Designing a nanobody against ribonuclease VapC

The starting design is a 125-residue nanobody that sits against a mostly helical patch of ribonuclease VapC and an adjoining loop. All structures and binding effects here are computed, not measured.

Target sequence: MILADTSIWIDHFRVTNLAVVRAIRERTLVIHPYVIGELALGSLKSRDQTIARLSRFHHLPKVPHDDILKMIETLSLYGRGLGYVDVHLLASCIATANCKLLTRDRRLRETAEQLGIAV

Starting nanobody: QVQLQESGGGLVQAGGSLRLSCAASGRTFSTYFMGWFRQAPGKEREFVATINHNGGFTYYTDSVKGRFTISRDNAKNTVYLQMNSLKPDDTAVYYCAAMAKLSFPFDTPEDWDYWGQGTQVTVSS

Numbering runs sequentially along each chain, without an antibody scheme. The nanobody's CDR2 and CDR3 loops, with F33 from CDR1, meet target helix residues K70, M71, T74, L75, I94, A95 and L115, and loop residues A97 and N98. Each candidate makes substitutions in the nanobody and is compared with the current lead, the best design so far.

The first candidate combines F57→L in CDR2 with F104→L and F106→Q in CDR3. F57 rests against target L75, I94 and L115, F104 against K70, M71, T74 and L75, and F106 against T74. Is this predicted to improve on the starting design?

Result: No, it is a large step backward, with no reliable placement on the target. Losing three aromatic rings probably removes too much nonpolar surface, though their separate effects are unknown.

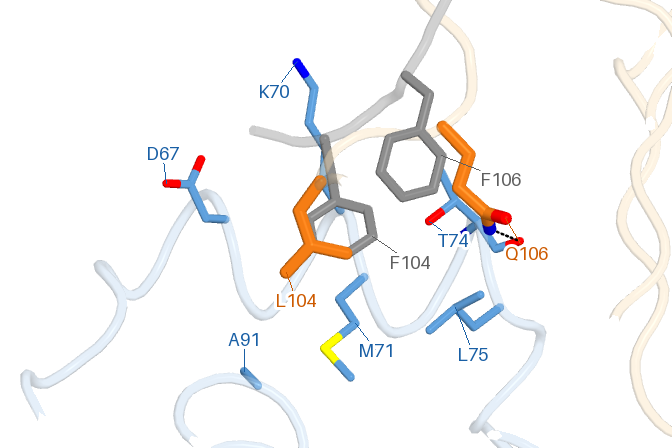
F104→L and F106→Q near target K70, M71, T74 and L75, with old side chains gray, new ones orange and target residues blue. In every panel, a dashed line is a polar contact in that particular model; the text goes by what most predictions agree on, which may be fewer bonds.

Next come N54→S in CDR2 and L102→N in CDR3. N54 hydrogen-bonds to target N98, and L102 touches I94 and A95. True or false: this pair would outperform the current lead in predicted binding.

Result: False, it would underperform. S54 still touches N98 but loses the hydrogen bond, and N102 keeps only A95, while the binder's F104 picks up I94. Either loss could be responsible.

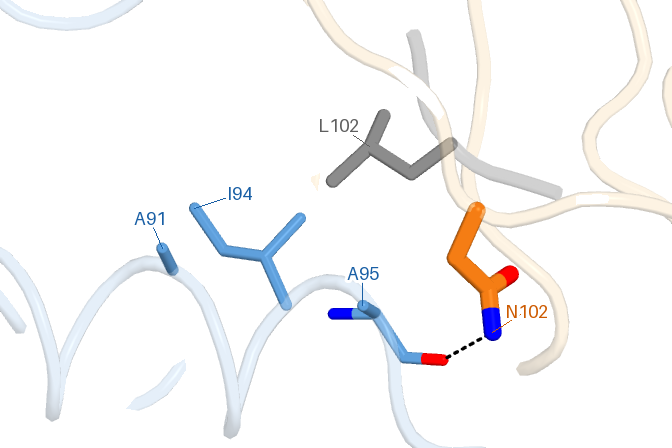
L102→N beside target A91, I94 and A95.

H53, in CDR2, lies against target A95 and A97. Is H53→T deleterious to predicted binding?

Result: Yes, severely, and the model cannot place the nanobody with confidence. Threonine is short and branches next to the backbone, so it may fit these alanines poorly.

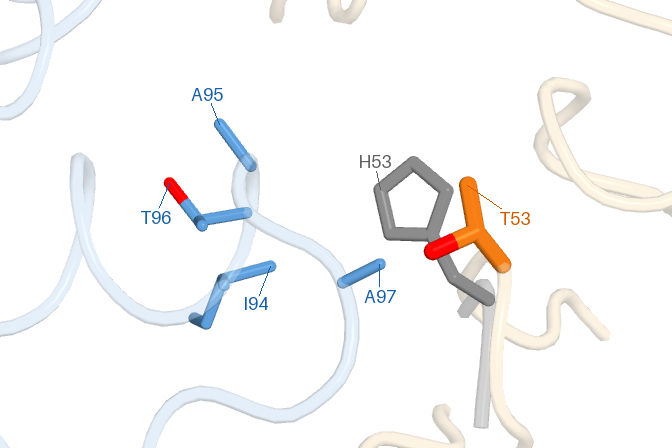
H53→T beside target I94, A95, T96 and A97.

F57→M changes only the ring that meets target L75, I94 and L115. Is it predicted to improve on the current lead?

Result: No, it is far worse and lacks a dependable pose. Methionine is also hydrophobic, which suggests that this patch needs the flat, rigid shape of phenylalanine.

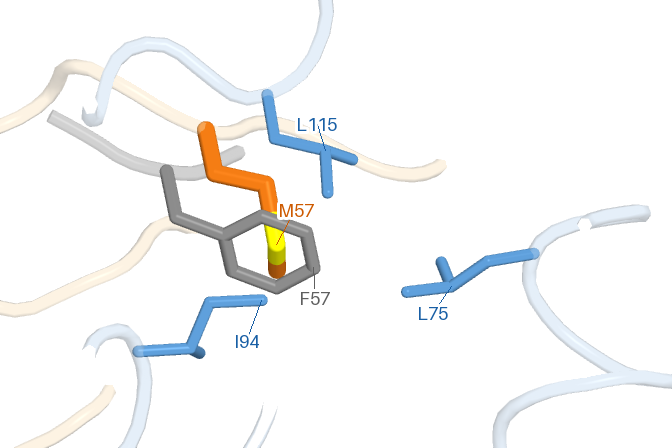
F57→M among target L75, I94 and L115.

S30→R alters a CDR1 residue with no steady target contact, and G56→S alters a CDR2 residue that grazes target L115, G116 and I117. True or false: the pair is predicted to beat the current lead.

Result: False, it falls behind and its placement is uncertain. The loop may need glycine's flexibility or small size, but the arginine could also matter.

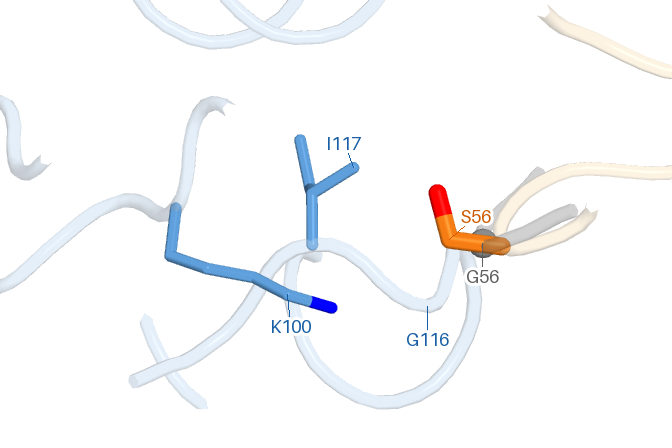
G56→S near target K100, G116 and I117.

Y59, in CDR2, hydrogen-bonds to the backbone of target T74 and leans on T74 and L75. Does Y59→N harm predicted binding?

Result: Yes, it does. N59 retains only the L75 contact. Asparagine can form hydrogen bonds, but is probably too short to make this one.

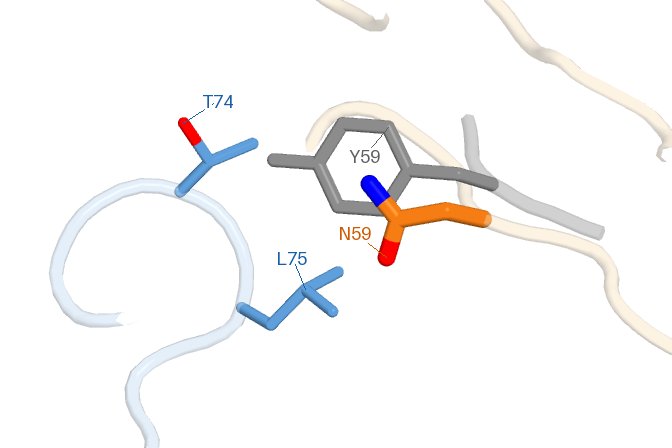
Y59→N beside target T74 and L75.

F33→Y adds a hydroxyl to the ring touching target I94, while Y59→W enlarges the residue bonded to the T74 backbone. Is the combination a predicted improvement?

Result: No, it is a large setback, and no convincing pose emerges. Tryptophan lacks tyrosine's hydroxyl, and Y33 may crowd a nonpolar spot. Either could explain it.

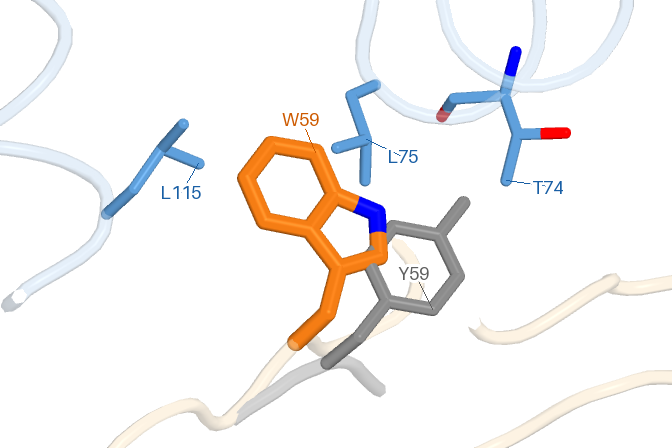
Y59→W near target T74, L75 and L115.

F104→Q replaces the ring lying across target K70, M71, T74 and L75. True or false: this candidate would outperform the current lead in the predictions.

Result: False, it would underperform badly, without a credible pose. Polar glutamine is probably a poor cover for this largely nonpolar helix face.

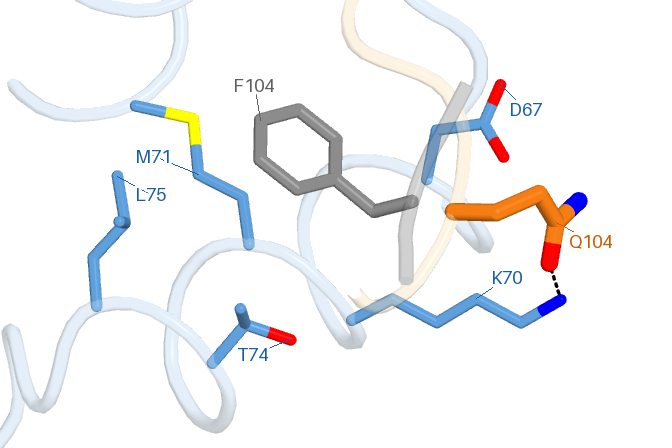
F104→Q beside target D67, K70, M71, T74 and L75.

N52→L changes a CDR2 residue that just brushes target I94, and H53→W enlarges its neighbour at A95 and A97. Is the pair deleterious to predicted binding?

Result: Yes, and the nanobody shifts. W53 meets A97 and N98, L52 only skims I94 and L115, and the binder's Y32 gains a hydrogen bond to the A95 backbone. However, N54 loses its bond to N98, F57 leaves I94, and Y59 leaves L75. The added bulk seems to displace established contacts.

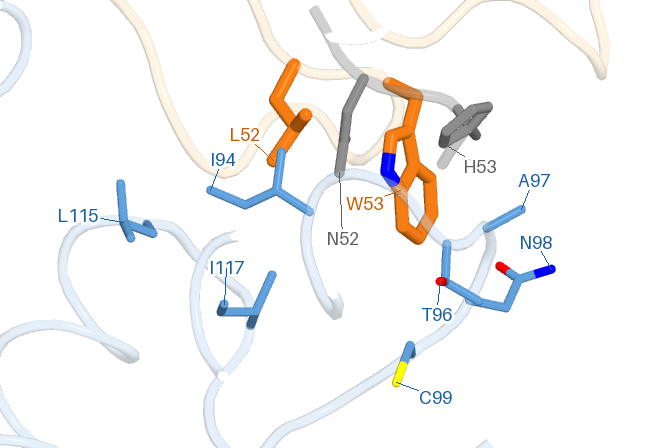
H53→W and N52→L near target I94, A97, N98 and L115.

N54→D puts a negative charge on the residue that hydrogen-bonds to target N98. Is it predicted to improve on the current lead?

Result: Yes, and it becomes the new lead. D54 touches A97 and N98 and bonds to the N98 backbone, while the binder's N52 gains a bond to the I94 backbone. Carboxylates are good partners for backbone NH groups, which may help anchor CDR2.

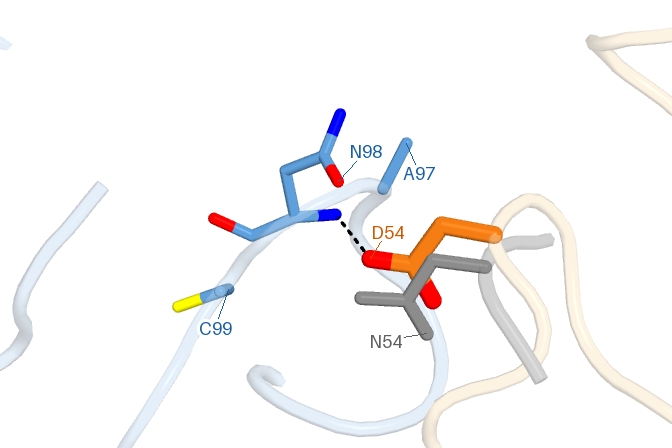
N54→D beside target A97, N98 and C99.

With D54 in place, consider F57→Y, S103→Y and F104→K. In this lead, F57 touches target I94 and L115, S103 in CDR3 grazes D67, and F104 meets D67, K70, M71 and L75. True or false: the trio is predicted to bind better.

Result: False, it does far worse and cannot be placed reliably. A hydroxyl and a charge at two hydrophobic contacts are plausible causes, although Y103 may contribute.

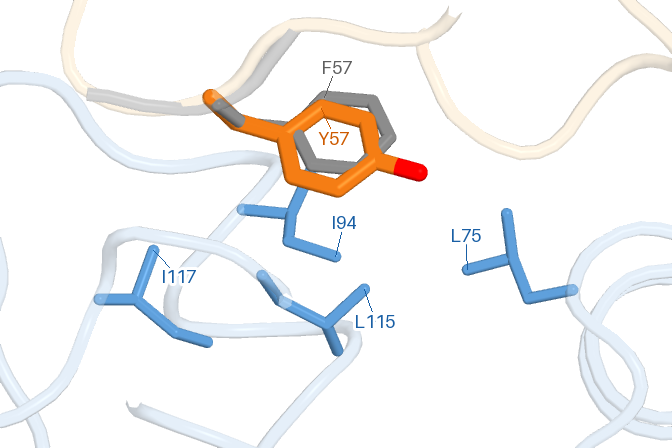
F57→Y near target L75, I94 and L115, with the variant laid onto the earlier design's pose.

D54→L replaces the residue bonded to the target's N98 backbone, and P105→W enlarges a CDR3 residue touching K70. Do they harm predicted binding?

Result: Yes. W105 reaches D66, D67 and K70, and the binder's F104 adds V63, A91 and I94, but the hydrogen bonds from positions 52 and 54 disappear. The extra contact apparently fails to make up for them.

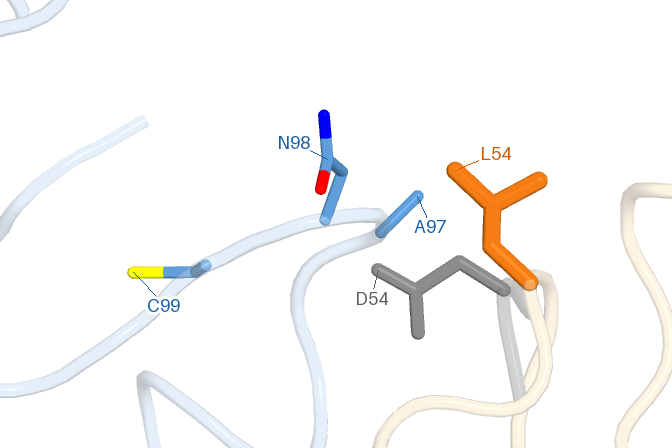
D54→L beside target A97, N98 and C99.

G56 now lightly touches target K100, L115, G116 and I117. Is G56→Y a predicted improvement on the current lead?

Result: No, it is a large step backward, even though Y56 rests against K100. As the earlier serine hinted, this position may need glycine's backbone freedom or tolerate little bulk.

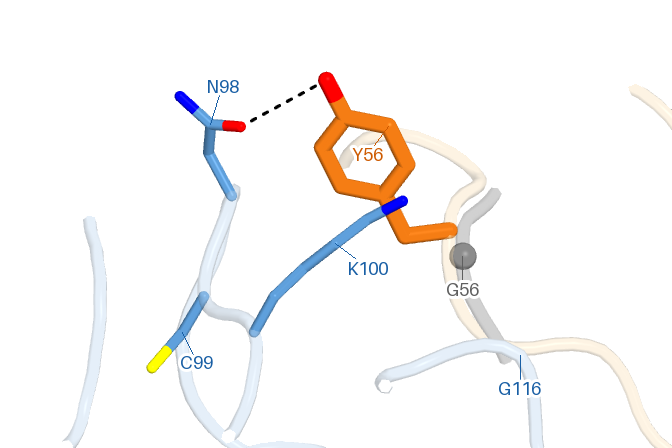
G56→Y near target N98, C99, K100 and G116.

H53→L changes the residue at target A95 and A97, and D107→S removes a CDR3 charge with no steady target contact. True or false: this pair would outperform the current lead in predicted binding.

Result: True, by a wide margin, and both substitutions carry forward. L53 touches only A97, S107 stays off the target, and the binder's P105 loses K70, so the contacts do not explain the gain. Leucine may suit the nonpolar alanine surface, but neither change is tested alone.

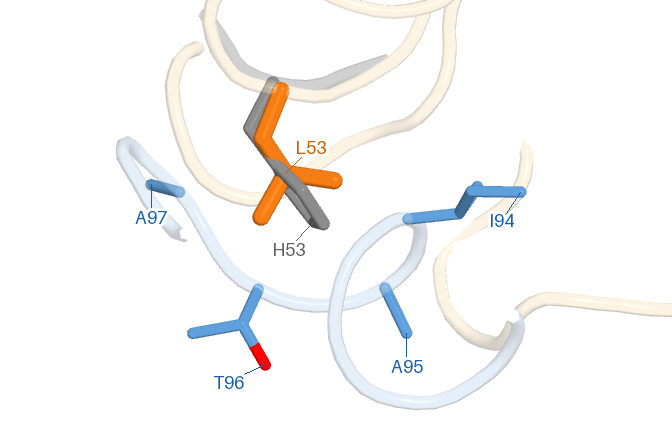
H53→L beside target I94, A95, T96 and A97.

F33→L shrinks a residue now touching target I94 and A95. It comes with T58→R in CDR2 and D111→L in CDR3, neither position in steady contact. Is this set deleterious to predicted binding?

Result: No, it is advantageous, and all three enter the lead. None of the new residues holds a target contact. Elsewhere, L53 gains A95, L102 gains I94, and the F104 backbone hydrogen-bonds to D67, while F106 loses its hold on T74. The benefit may be indirect, through resettling of the loops.

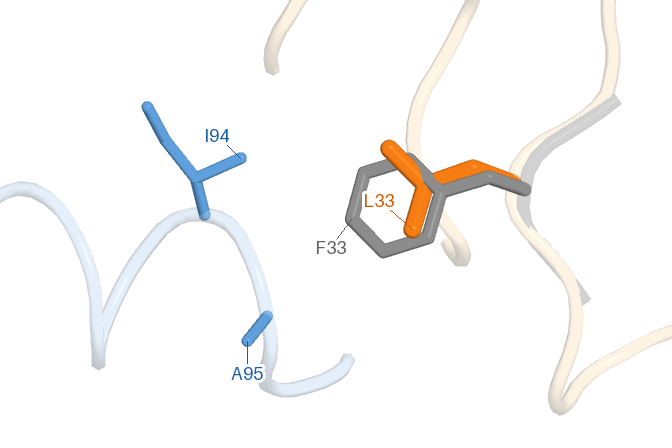
F33→L near target I94 and A95.

Now take L53→V, F104→W and F106→Y. L53 touches target A95 and A97, F104 bonds to D67 and covers K70, M71, T74 and L75, and F106 skims T74 and L75. Is this a predicted improvement?

Result: No, it is far worse, with no trustworthy pose. Valine branches early like the threonine tried at 53, and tryptophan may be too large at 104, but the effects cannot be separated.

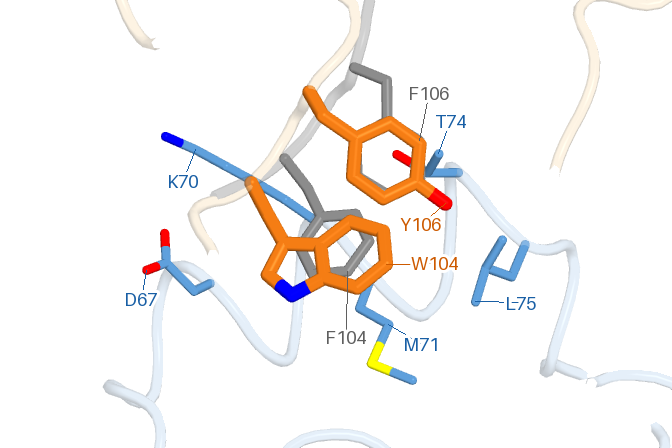
F104→W and F106→Y near target D67, K70, M71, T74 and L75.

Y59→G removes the side chain that meets target L75 and the T74 backbone, and L102→K replaces the one against A91, I94 and A95. True or false: the pair is predicted to beat the current lead.

Result: False, it falls far short, and the model finds no secure placement. Losing the tyrosine and putting a charge against a nonpolar patch are both likely to be costly.

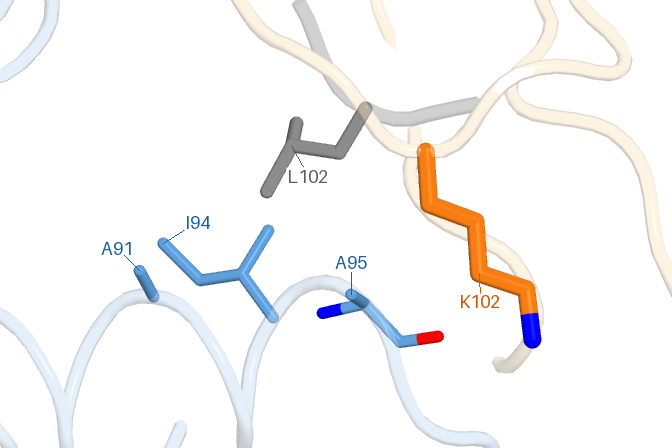
L102→K near target A91, I94 and A95, with the variant laid onto the earlier design's pose.

D54 touches target A97 and N98 and bonds to the N98 backbone. Is D54→P deleterious to predicted binding?

Result: Yes, strongly. P54 still touches both residues but makes no hydrogen bond. The binder's F106 regains T74, while L53 loses A95 and F104 loses its bond to D67. Proline's constrained backbone may also distort CDR2.

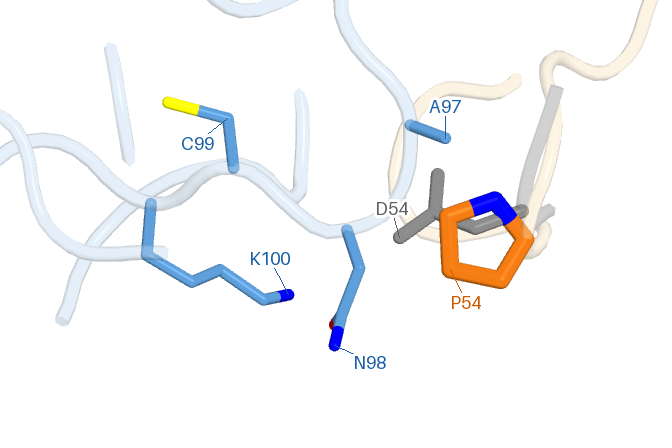
D54→P beside target A97, N98, C99 and K100.

The best design carries F33→L, H53→L, N54→D, T58→R, D107→S and D111→L. It is predicted to bind far better than the starting design, with a confidently modelled interface.

Final nanobody: QVQLQESGGGLVQAGGSLRLSCAASGRTFSTYLMGWFRQAPGKEREFVATINLDGGFRYYTDSVKGRFTISRDNAKNTVYLQMNSLKPDDTAVYYCAAMAKLSFPFSTPELWDYWGQGTQVTVSS

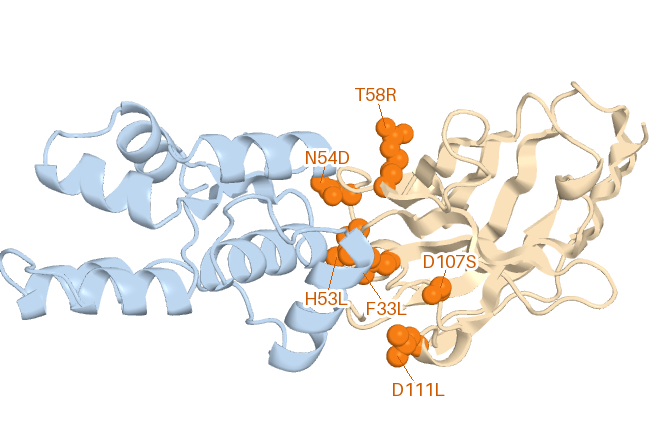
The final complex, with the target pale blue, the binder pale orange and side chains that differ from the start as orange spheres.

For this target, the predictions favor hydrophobic cover for the helices. Phenylalanine at binder position 104 spans target K70, M71, T74 and L75, and phenylalanine at 57 meets L75, I94 and L115. Leucine at 102 covers A91, I94 and A95, and leucine at 53 covers A95 and A97, though both were tested only alongside other changes.

They also favor hydrogen bonds to the target's backbone, from the binder's D54 to N98, N52 to I94, and Y59 to T74, along with one from the F104 backbone to target D67. They argue against replacing G56, F57, Y59 or F104, using early-branching side chains at 53, making 102 polar, or giving up the hydrogen bond at 54 for more nonpolar contact.